A phenylalanine projects from one helix of tRNA-(Ms[2]io[6]A)-hydroxylase from Myxococcia, on a largely helical surface where nonpolar side chains mingle with charged ones. This surface was the site for a 63-residue minibinder with two helices.

The target sequence: MLRLLVDTDPDWIGIALTDLDQILVDHAHLEKKAASHAFGVLFKHPEQVTLQRPLARLACEELGHFELVLDHLERRGGKLERIKPAAYAGRLRAIERGEPHRLIDSLLMASVIEARSCERMKILSEHVPDQALAKMYRGLLASEARHHQLYVDLAISIFGESRAMSRLAEILEHEAKIIGKAPREPRIHG

The starting binder: RRRFRRFLSREEREELMDMFDRMMAILERMAERNRGNPELRAFLRQAMRMLRRIFREFFEEER

Here is the predicted structure of the unmutated complex.
Amino acid sequence: MLRLLVDTDPDWIGIALTDLDQILVDHAHLEKKAASHAFGVLFKHPEQVTLQRPLARLACEELGHFELVLDHLERRGGKLERIKPAAYAGRLRAIERGEPHRLIDSLLMASVIEARSCERMKILSEHVPDQALAKMYRGLLASEARHHQLYVDLAISIFGESRAMSRLAEILEHEAKIIGKAPREPRIHG
Amino acid sequence: RRRFRRFLSREEREELMDMFDRMMAILERMAERNRGNPELRAFLRQAMRMLRRIFREFFEEER
């Protein structure tokens, strides 16, 4: 269960298929950022014992995903290139709060990003004509869904179910408003 | 001294060390395979430095 309030616009997949190599470059950057995010939380919160093993495991999986996406990009004749940041993550984080709410928002923003990624990768797995890419995206779905739920579970364990789920609901309502306003680009969160 | 022991069991420390070793192996392998990509190489070096700092902070041995 990904908890997203709105489905991806049906037109998104047609846009994504216009440039699968840009999708892969974007996807690789997202995996890199997901790993970097987990590292950042571990670095900033060494006293939060409940985060240590789950986030280390998540970061390891994200690095493996990063390598896998790079392998497919290389197979197709591309390579990782600099691209402009997509608007989605910045818009999602516009409601991110400062201390003492920084950790709960950091975990829950990550959870929502993972959910949308999972939902978009499912669509890619069903529509991309490159069978190796379809297999890759299909293979990533379980881990993306687990990462979503892991971040929710960590927020609950640290802050309590009522507070975590109330804040998650606020972020999900915000996400629903911004996902439909993304520039029409061949990006995972476009 | 006993407060630190409450944070991690021996089994938890071993599992976390194995995960850090696996992450370093992935980063090192990617760095070797991608010597010709300066932007990726810079990210990989930064990630390895951050991992080493995290490892030292969580598992640092007294002298």

Each candidate carried one swap and was compared with the parent, the best design up to that point. Nothing was measured at the bench: all structures and binding effects were computed.

## Candidate 1: p.Glu15Gln

This swap removed a negative charge from the binder's first helix. The starting design had no reliable placement on the target, so no partners could be assigned to Glu15. Once p.Glu15Gln was introduced, the predicted interaction weakened. The variant could not be placed either, leaving only a hint that the charge mattered, and the parent was kept.

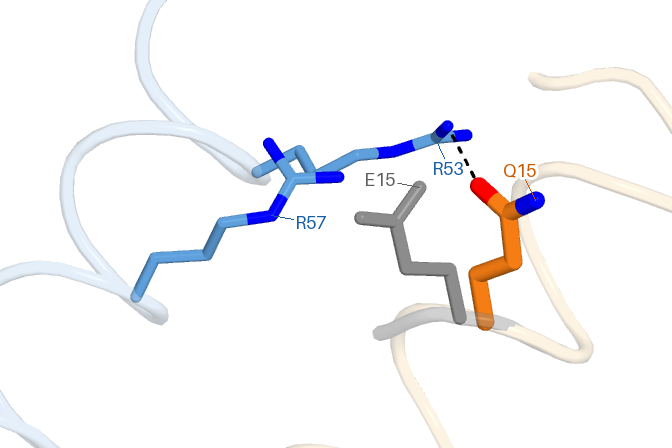
The p.Glu15Gln swap, with the old side chain in gray, the new one in orange, and target Arg53 and Arg57 in blue. Here and below, any dashes link polar atoms that lie close in one sampled model; the discussion ignores those that don't recur across predictions.

## Candidate 2: p.Met30Phe

Flexible Met30 in the binder's first helix, its contacts likewise unknown, became an aromatic residue. The p.Met30Phe mutant was expected to bind less avidly than the parent and was dropped. No dependable complex emerged, so contacts could not explain the loss.

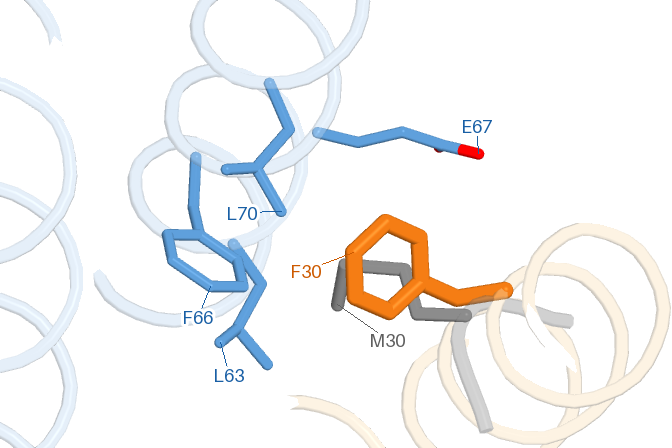
The p.Met30Phe swap beside target Leu63, Phe66, Glu67 and Leu70.

## Candidate 3: p.Ile54Leu

In the binder's second helix, Ile54, also without assignable partners, was exchanged for its isomer. In the p.Ile54Leu variant, the binder's modelled hold on the target was stronger. A credible complex now appeared, with Leu54 resting against target Phe43. Leucine branches farther from the backbone and suits helices better, and either property may have helped. This candidate became the parent.

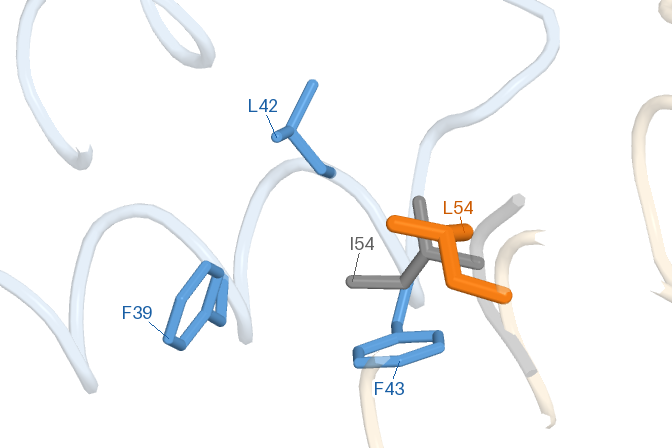
The p.Ile54Leu swap with target Phe39, Leu42 and Phe43.

## Candidate 4: p.Leu16Arg

Arginine replaced binder Leu16, which lay in the first helix against target Gln52 and Arg53. Once p.Leu16Arg was introduced, the computed interaction weakened sharply. The binder lost its defined position, plausibly because a nonpolar contact had given way to a positive charge beside a target arginine. The swap was discarded.

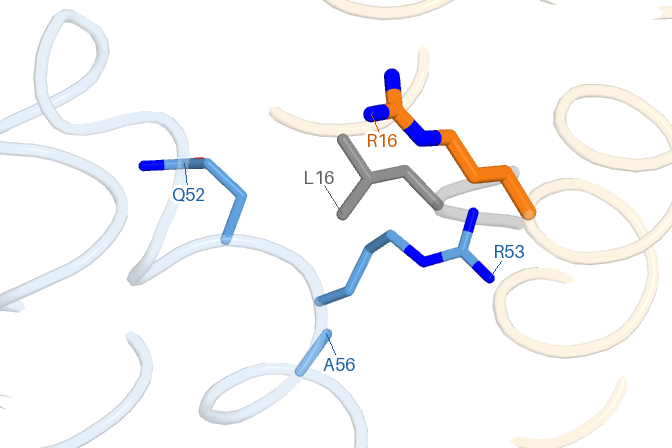
The p.Leu16Arg swap near target Gln52, Arg53 and Ala56.

## Candidate 5: p.Glu15Val

Valine took the place of binder Glu15, which in this parent leaned on target Arg53 and formed a salt bridge with it. The p.Glu15Val mutant was predicted to bind far less avidly than the parent, which stayed. No reliable placement remained. Valine cannot pair with arginine, and the earlier setback with neutral glutamine also pointed to lost charge as the likely cause.

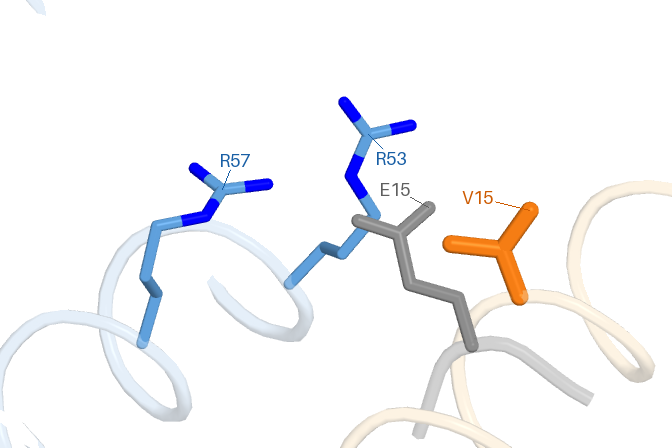
The p.Glu15Val swap with target Arg53 and Arg57.

## Candidate 6: p.Phe58Met

Late in the binder's second helix, Phe58, which touched Pro46 in a target loop, became methionine. In the p.Phe58Met variant, the predicted hold was weaker, and the swap was set aside. The complex was no longer well defined. Aromatic rings stack favorably against proline, and a flexible chain probably made a poor substitute.

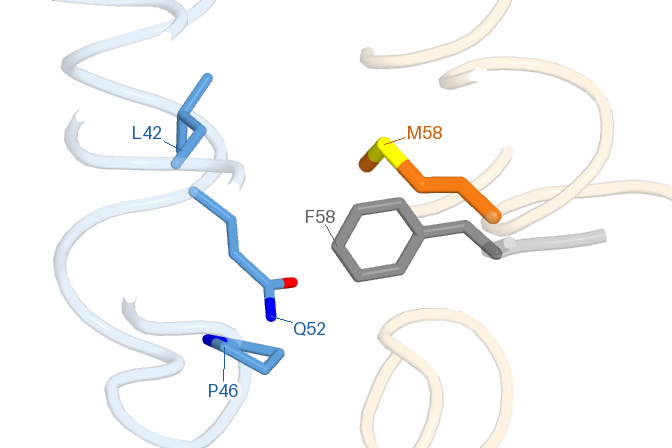
The p.Phe58Met swap among target Leu42, Pro46 and Gln52.

## Candidate 7: p.Asn34Phe

Phenylalanine replaced Asn34, which sat at the end of the binder's first helix and made no lasting contact with the target. Once p.Asn34Phe was introduced, the modelled interaction strengthened. The ring settled against target Leu70. Elsewhere, binder Arg33 lost its salt bridge to target Glu67, and binder Leu51 parted from target Phe39. The newly buried nonpolar surface apparently outweighed those losses, and the swap was carried forward.

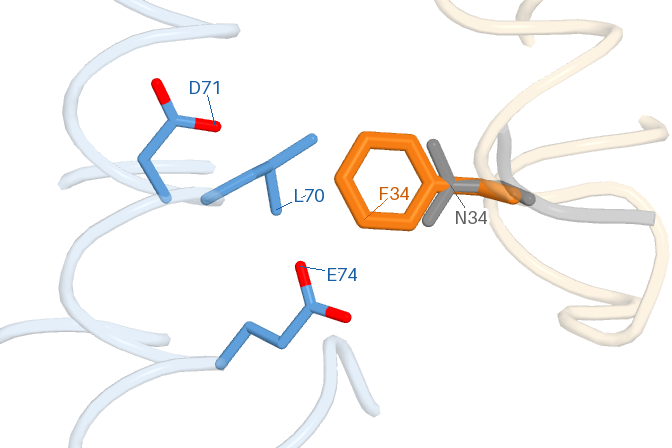
The p.Asn34Phe swap beside target Leu70, Asp71 and Glu74.

## Candidate 8: p.Phe58Leu

Binder Phe58, now lying against target Gln52, was changed to leucine. The p.Phe58Leu mutant was expected to bind less avidly than the parent and was not retained. Leucine reached both Pro46 and Gln52 of the target, but binder Phe4 lost its contact with Pro46. Since methionine had also fallen short, the position seemed to need the size or flatness of the ring as well as its nonpolar character.

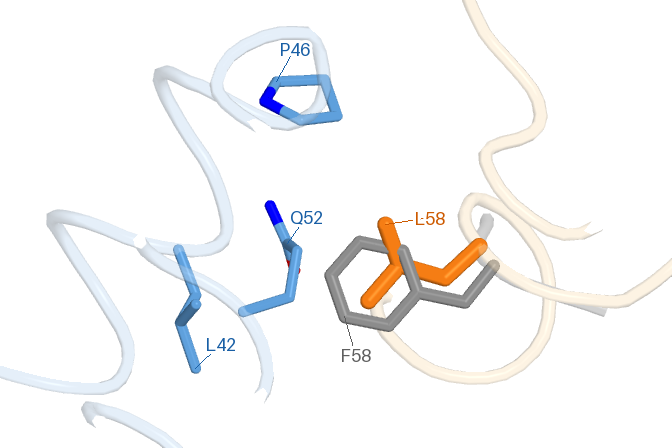
The p.Phe58Leu swap with target Leu42, Pro46 and Gln52.

## Candidate 9: p.Glu39Val

At the start of the binder's second helix, valine replaced Glu39, which lay along target Arg82 and formed a salt bridge with it. In the p.Glu39Val variant, the computed hold was stronger. Valine gave up the ion pair but nestled against Leu80, Glu81 and Arg82 of the target loop. Farther away, binder Phe58 regained target Pro46, while binder Phe4 left target Gln52.

An exposed salt bridge competes with water, so a snug nonpolar fit may have been worth more here. This candidate became the parent.

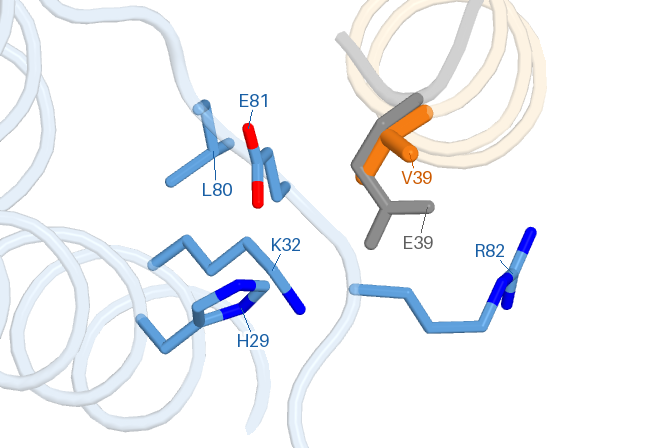
The p.Glu39Val swap with target His29, Lys32, Leu80, Glu81 and Arg82.

## Candidate 10: p.Met50Gln

Met50, midway along the binder's second helix and in contact with target Phe39, became glutamine. Once p.Met50Gln was introduced, the predicted interaction weakened. Glutamine only grazed the ring, although binder Leu51 now met it. The old and new side chains are similar in length, which suggested that a polar amide suited this aromatic surface less well than a thioether. Methionine stayed.

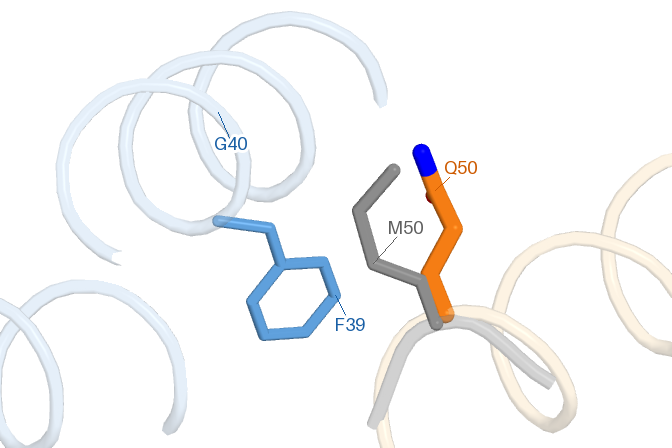
The p.Met50Gln swap near target Phe39 and Gly40.

## Candidate 11: p.Leu54Phe

Phenylalanine replaced binder Leu54, which by now sat among target Phe39, Leu42 and Phe43. The p.Leu54Phe mutant was predicted to bind less avidly than the parent. The ring kept Leu42 and Phe43 but lost Phe39. Binder Leu51 and Glu57 gained contacts with target Phe39 and Phe43, respectively, while binder Met23, Arg53 and Phe58 lost theirs with target Ala56, Phe43 and Leu42.

Such scattered changes suggested that the extra bulk shifted the seating of both helices. Leucine was kept, having outdone both its isomer and a larger residue, probably through shape.

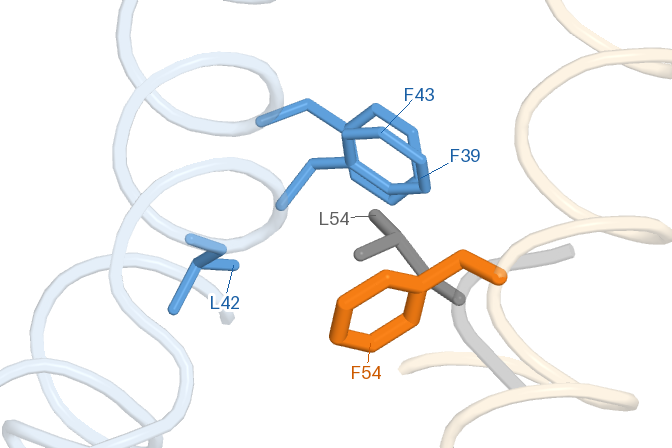
The p.Leu54Phe swap among target Phe39, Leu42 and Phe43.

## Candidate 12: p.Glu15Val

Valine again replaced binder Glu15, this time in a parent where the carboxylate paired with both Arg53 and Arg57 of the target. In the p.Glu15Val variant, the modelled hold was much weaker, and glutamate remained. As before, the binder had no settled position. The nonpolar contacts acquired since then apparently could not make up for the missing charge.

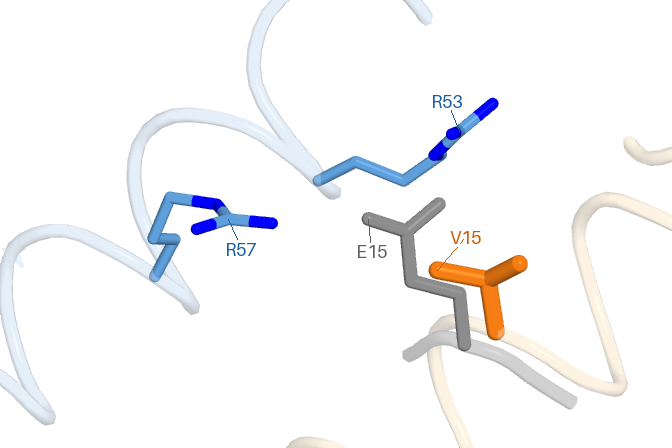
The p.Glu15Val swap beside target Arg53 and Arg57.

## Candidate 13: p.Met19Phe

Met19 of the binder's first helix, which lay across target Ala56 and Arg57, became phenylalanine. Once p.Met19Phe was introduced, the computed interaction weakened greatly, and the swap was dropped. The variant could not be positioned with confidence. Alanine lets a neighboring helix approach closely, so a rigid ring may not have fitted where methionine could bend.

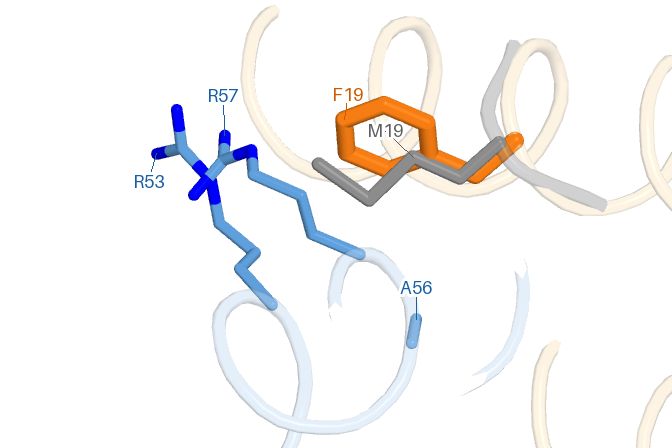
The p.Met19Phe swap with target Arg53, Ala56 and Arg57.

## Candidate 14: p.Phe4Tyr

This swap added a hydroxyl to Phe4, which touched target Pro46 from the binder's N-terminal loop. The p.Phe4Tyr mutant was expected to bind about as well as the parent. Tyrosine kept that contact and also reached target Glu47, while binder Met19 picked up target Arg53. The shared ring presumably did the same job in both, and the extra contacts brought no clear benefit. The parent was retained.

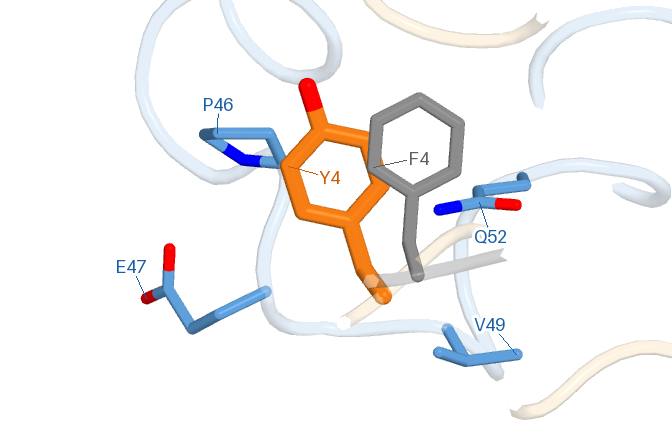
The p.Phe4Tyr swap near target Pro46, Glu47, Val49 and Gln52.

## Candidate 15: p.Phe7Met

In the same binder loop, methionine replaced Phe7, which rested on target Val49. In the p.Phe7Met variant, the predicted hold was essentially unchanged. Methionine met Val49 too, suggesting that this peripheral contact did not require a ring. The swap was not carried forward.

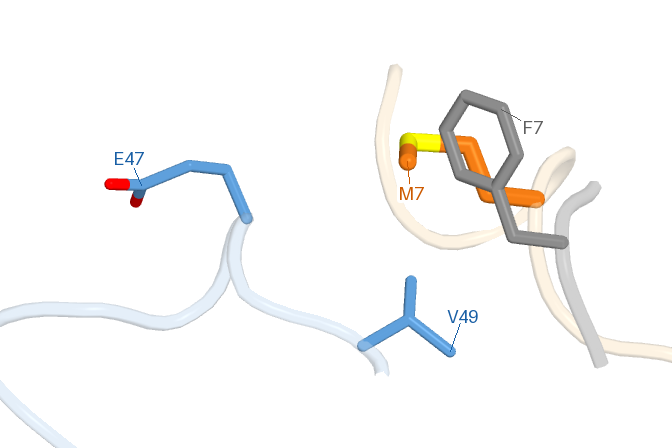
The p.Phe7Met swap beside target Glu47 and Val49.

## Candidate 16: p.Arg33Tyr

Tyrosine replaced Arg33, which formed salt bridges from late in the binder's first helix to target Asp71 and Glu74. Once p.Arg33Tyr was introduced, the modelled interaction weakened severely. No trustworthy complex remained, probably because a neutral ring could not complement the acidic patch. Arginine stayed.

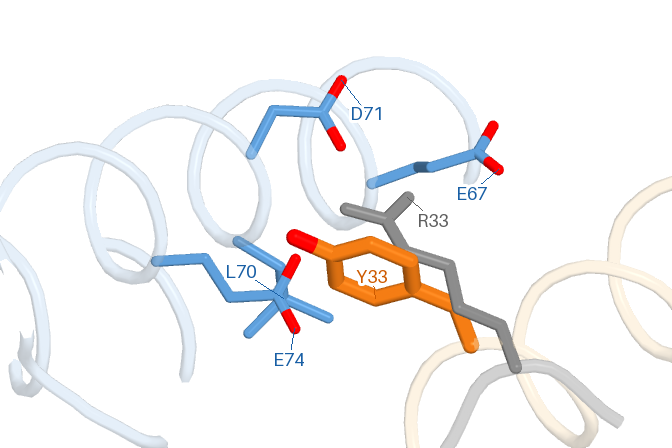
The p.Arg33Tyr variant laid onto the parent's pose, with target Glu67, Leu70, Asp71 and Glu74.

## Candidate 17: p.Val39Ala

Binder Val39, tucked against target Leu80, Glu81 and Arg82, was trimmed to alanine. The p.Val39Ala mutant was expected to bind less avidly than the parent, so valine was kept. Alanine merely brushed Arg82, and binder Phe58 lost target Leu42. This suggested that valine's earlier advantage over glutamate owed something to filling space against the loop, beyond any effect of removing a charge.

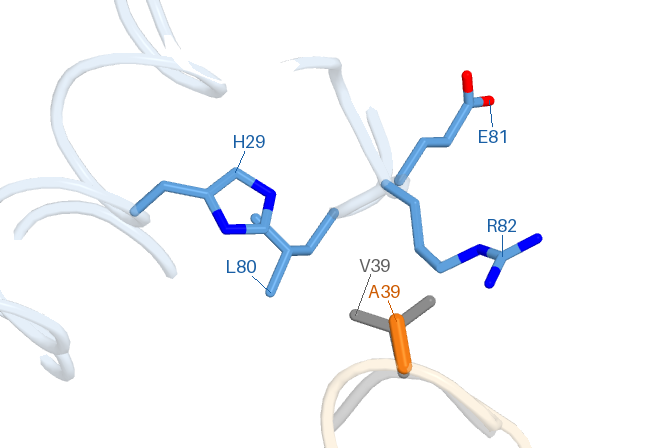
The p.Val39Ala swap with target His29, Leu80, Glu81 and Arg82.

## The resulting design

The best design overall was candidate 9, which combined p.Ile54Leu, p.Asn34Phe and p.Glu39Val. It had a confidently modelled interface and was predicted to bind far better than the starting design.

Its sequence: RRRFRRFLSREEREELMDMFDRMMAILERMAERFRGNPVLRAFLRQAMRMLRRLFREFFEEER

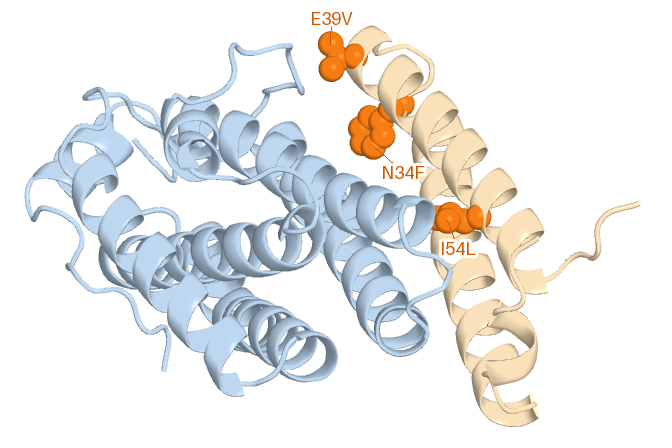
The whole final complex, with the target in pale blue, the binder in pale orange, and the side chains that differ from the start as orange spheres.

## What this target wants from a binder

The predictions favored a nonpolar binding face flanked by complementary charges: an acid at binder position 15 for target Arg53 and Arg57, and arginine at position 33 for target Asp71 and Glu74.

On that face, shape appeared to matter more than bulk. The models preferred binder Met50 and Leu54 at the patch around target Phe39 and Phe43, an aromatic ring at position 58 near target Pro46, and leucine at 16 with pliable methionine at 19 along the helix bearing target Ala56. At the other end they favored binder Phe34 against target Leu70, and compact Val39 against the target's Leu80 to Arg82 loop. Binder Met23, Ile26, Leu27, Leu40 and Phe43 covered the area around target Leu63 and Phe66, though no swap tested them. Binder loop positions 4 and 7 tolerated the conservative changes tried.

The predictions argued against neutralizing binder positions 15 or 33, placing a positive charge at 16 or a polar amide at 50, putting phenylalanine at 19, 30 or 54, and shrinking the side chains of Val39 or Phe58.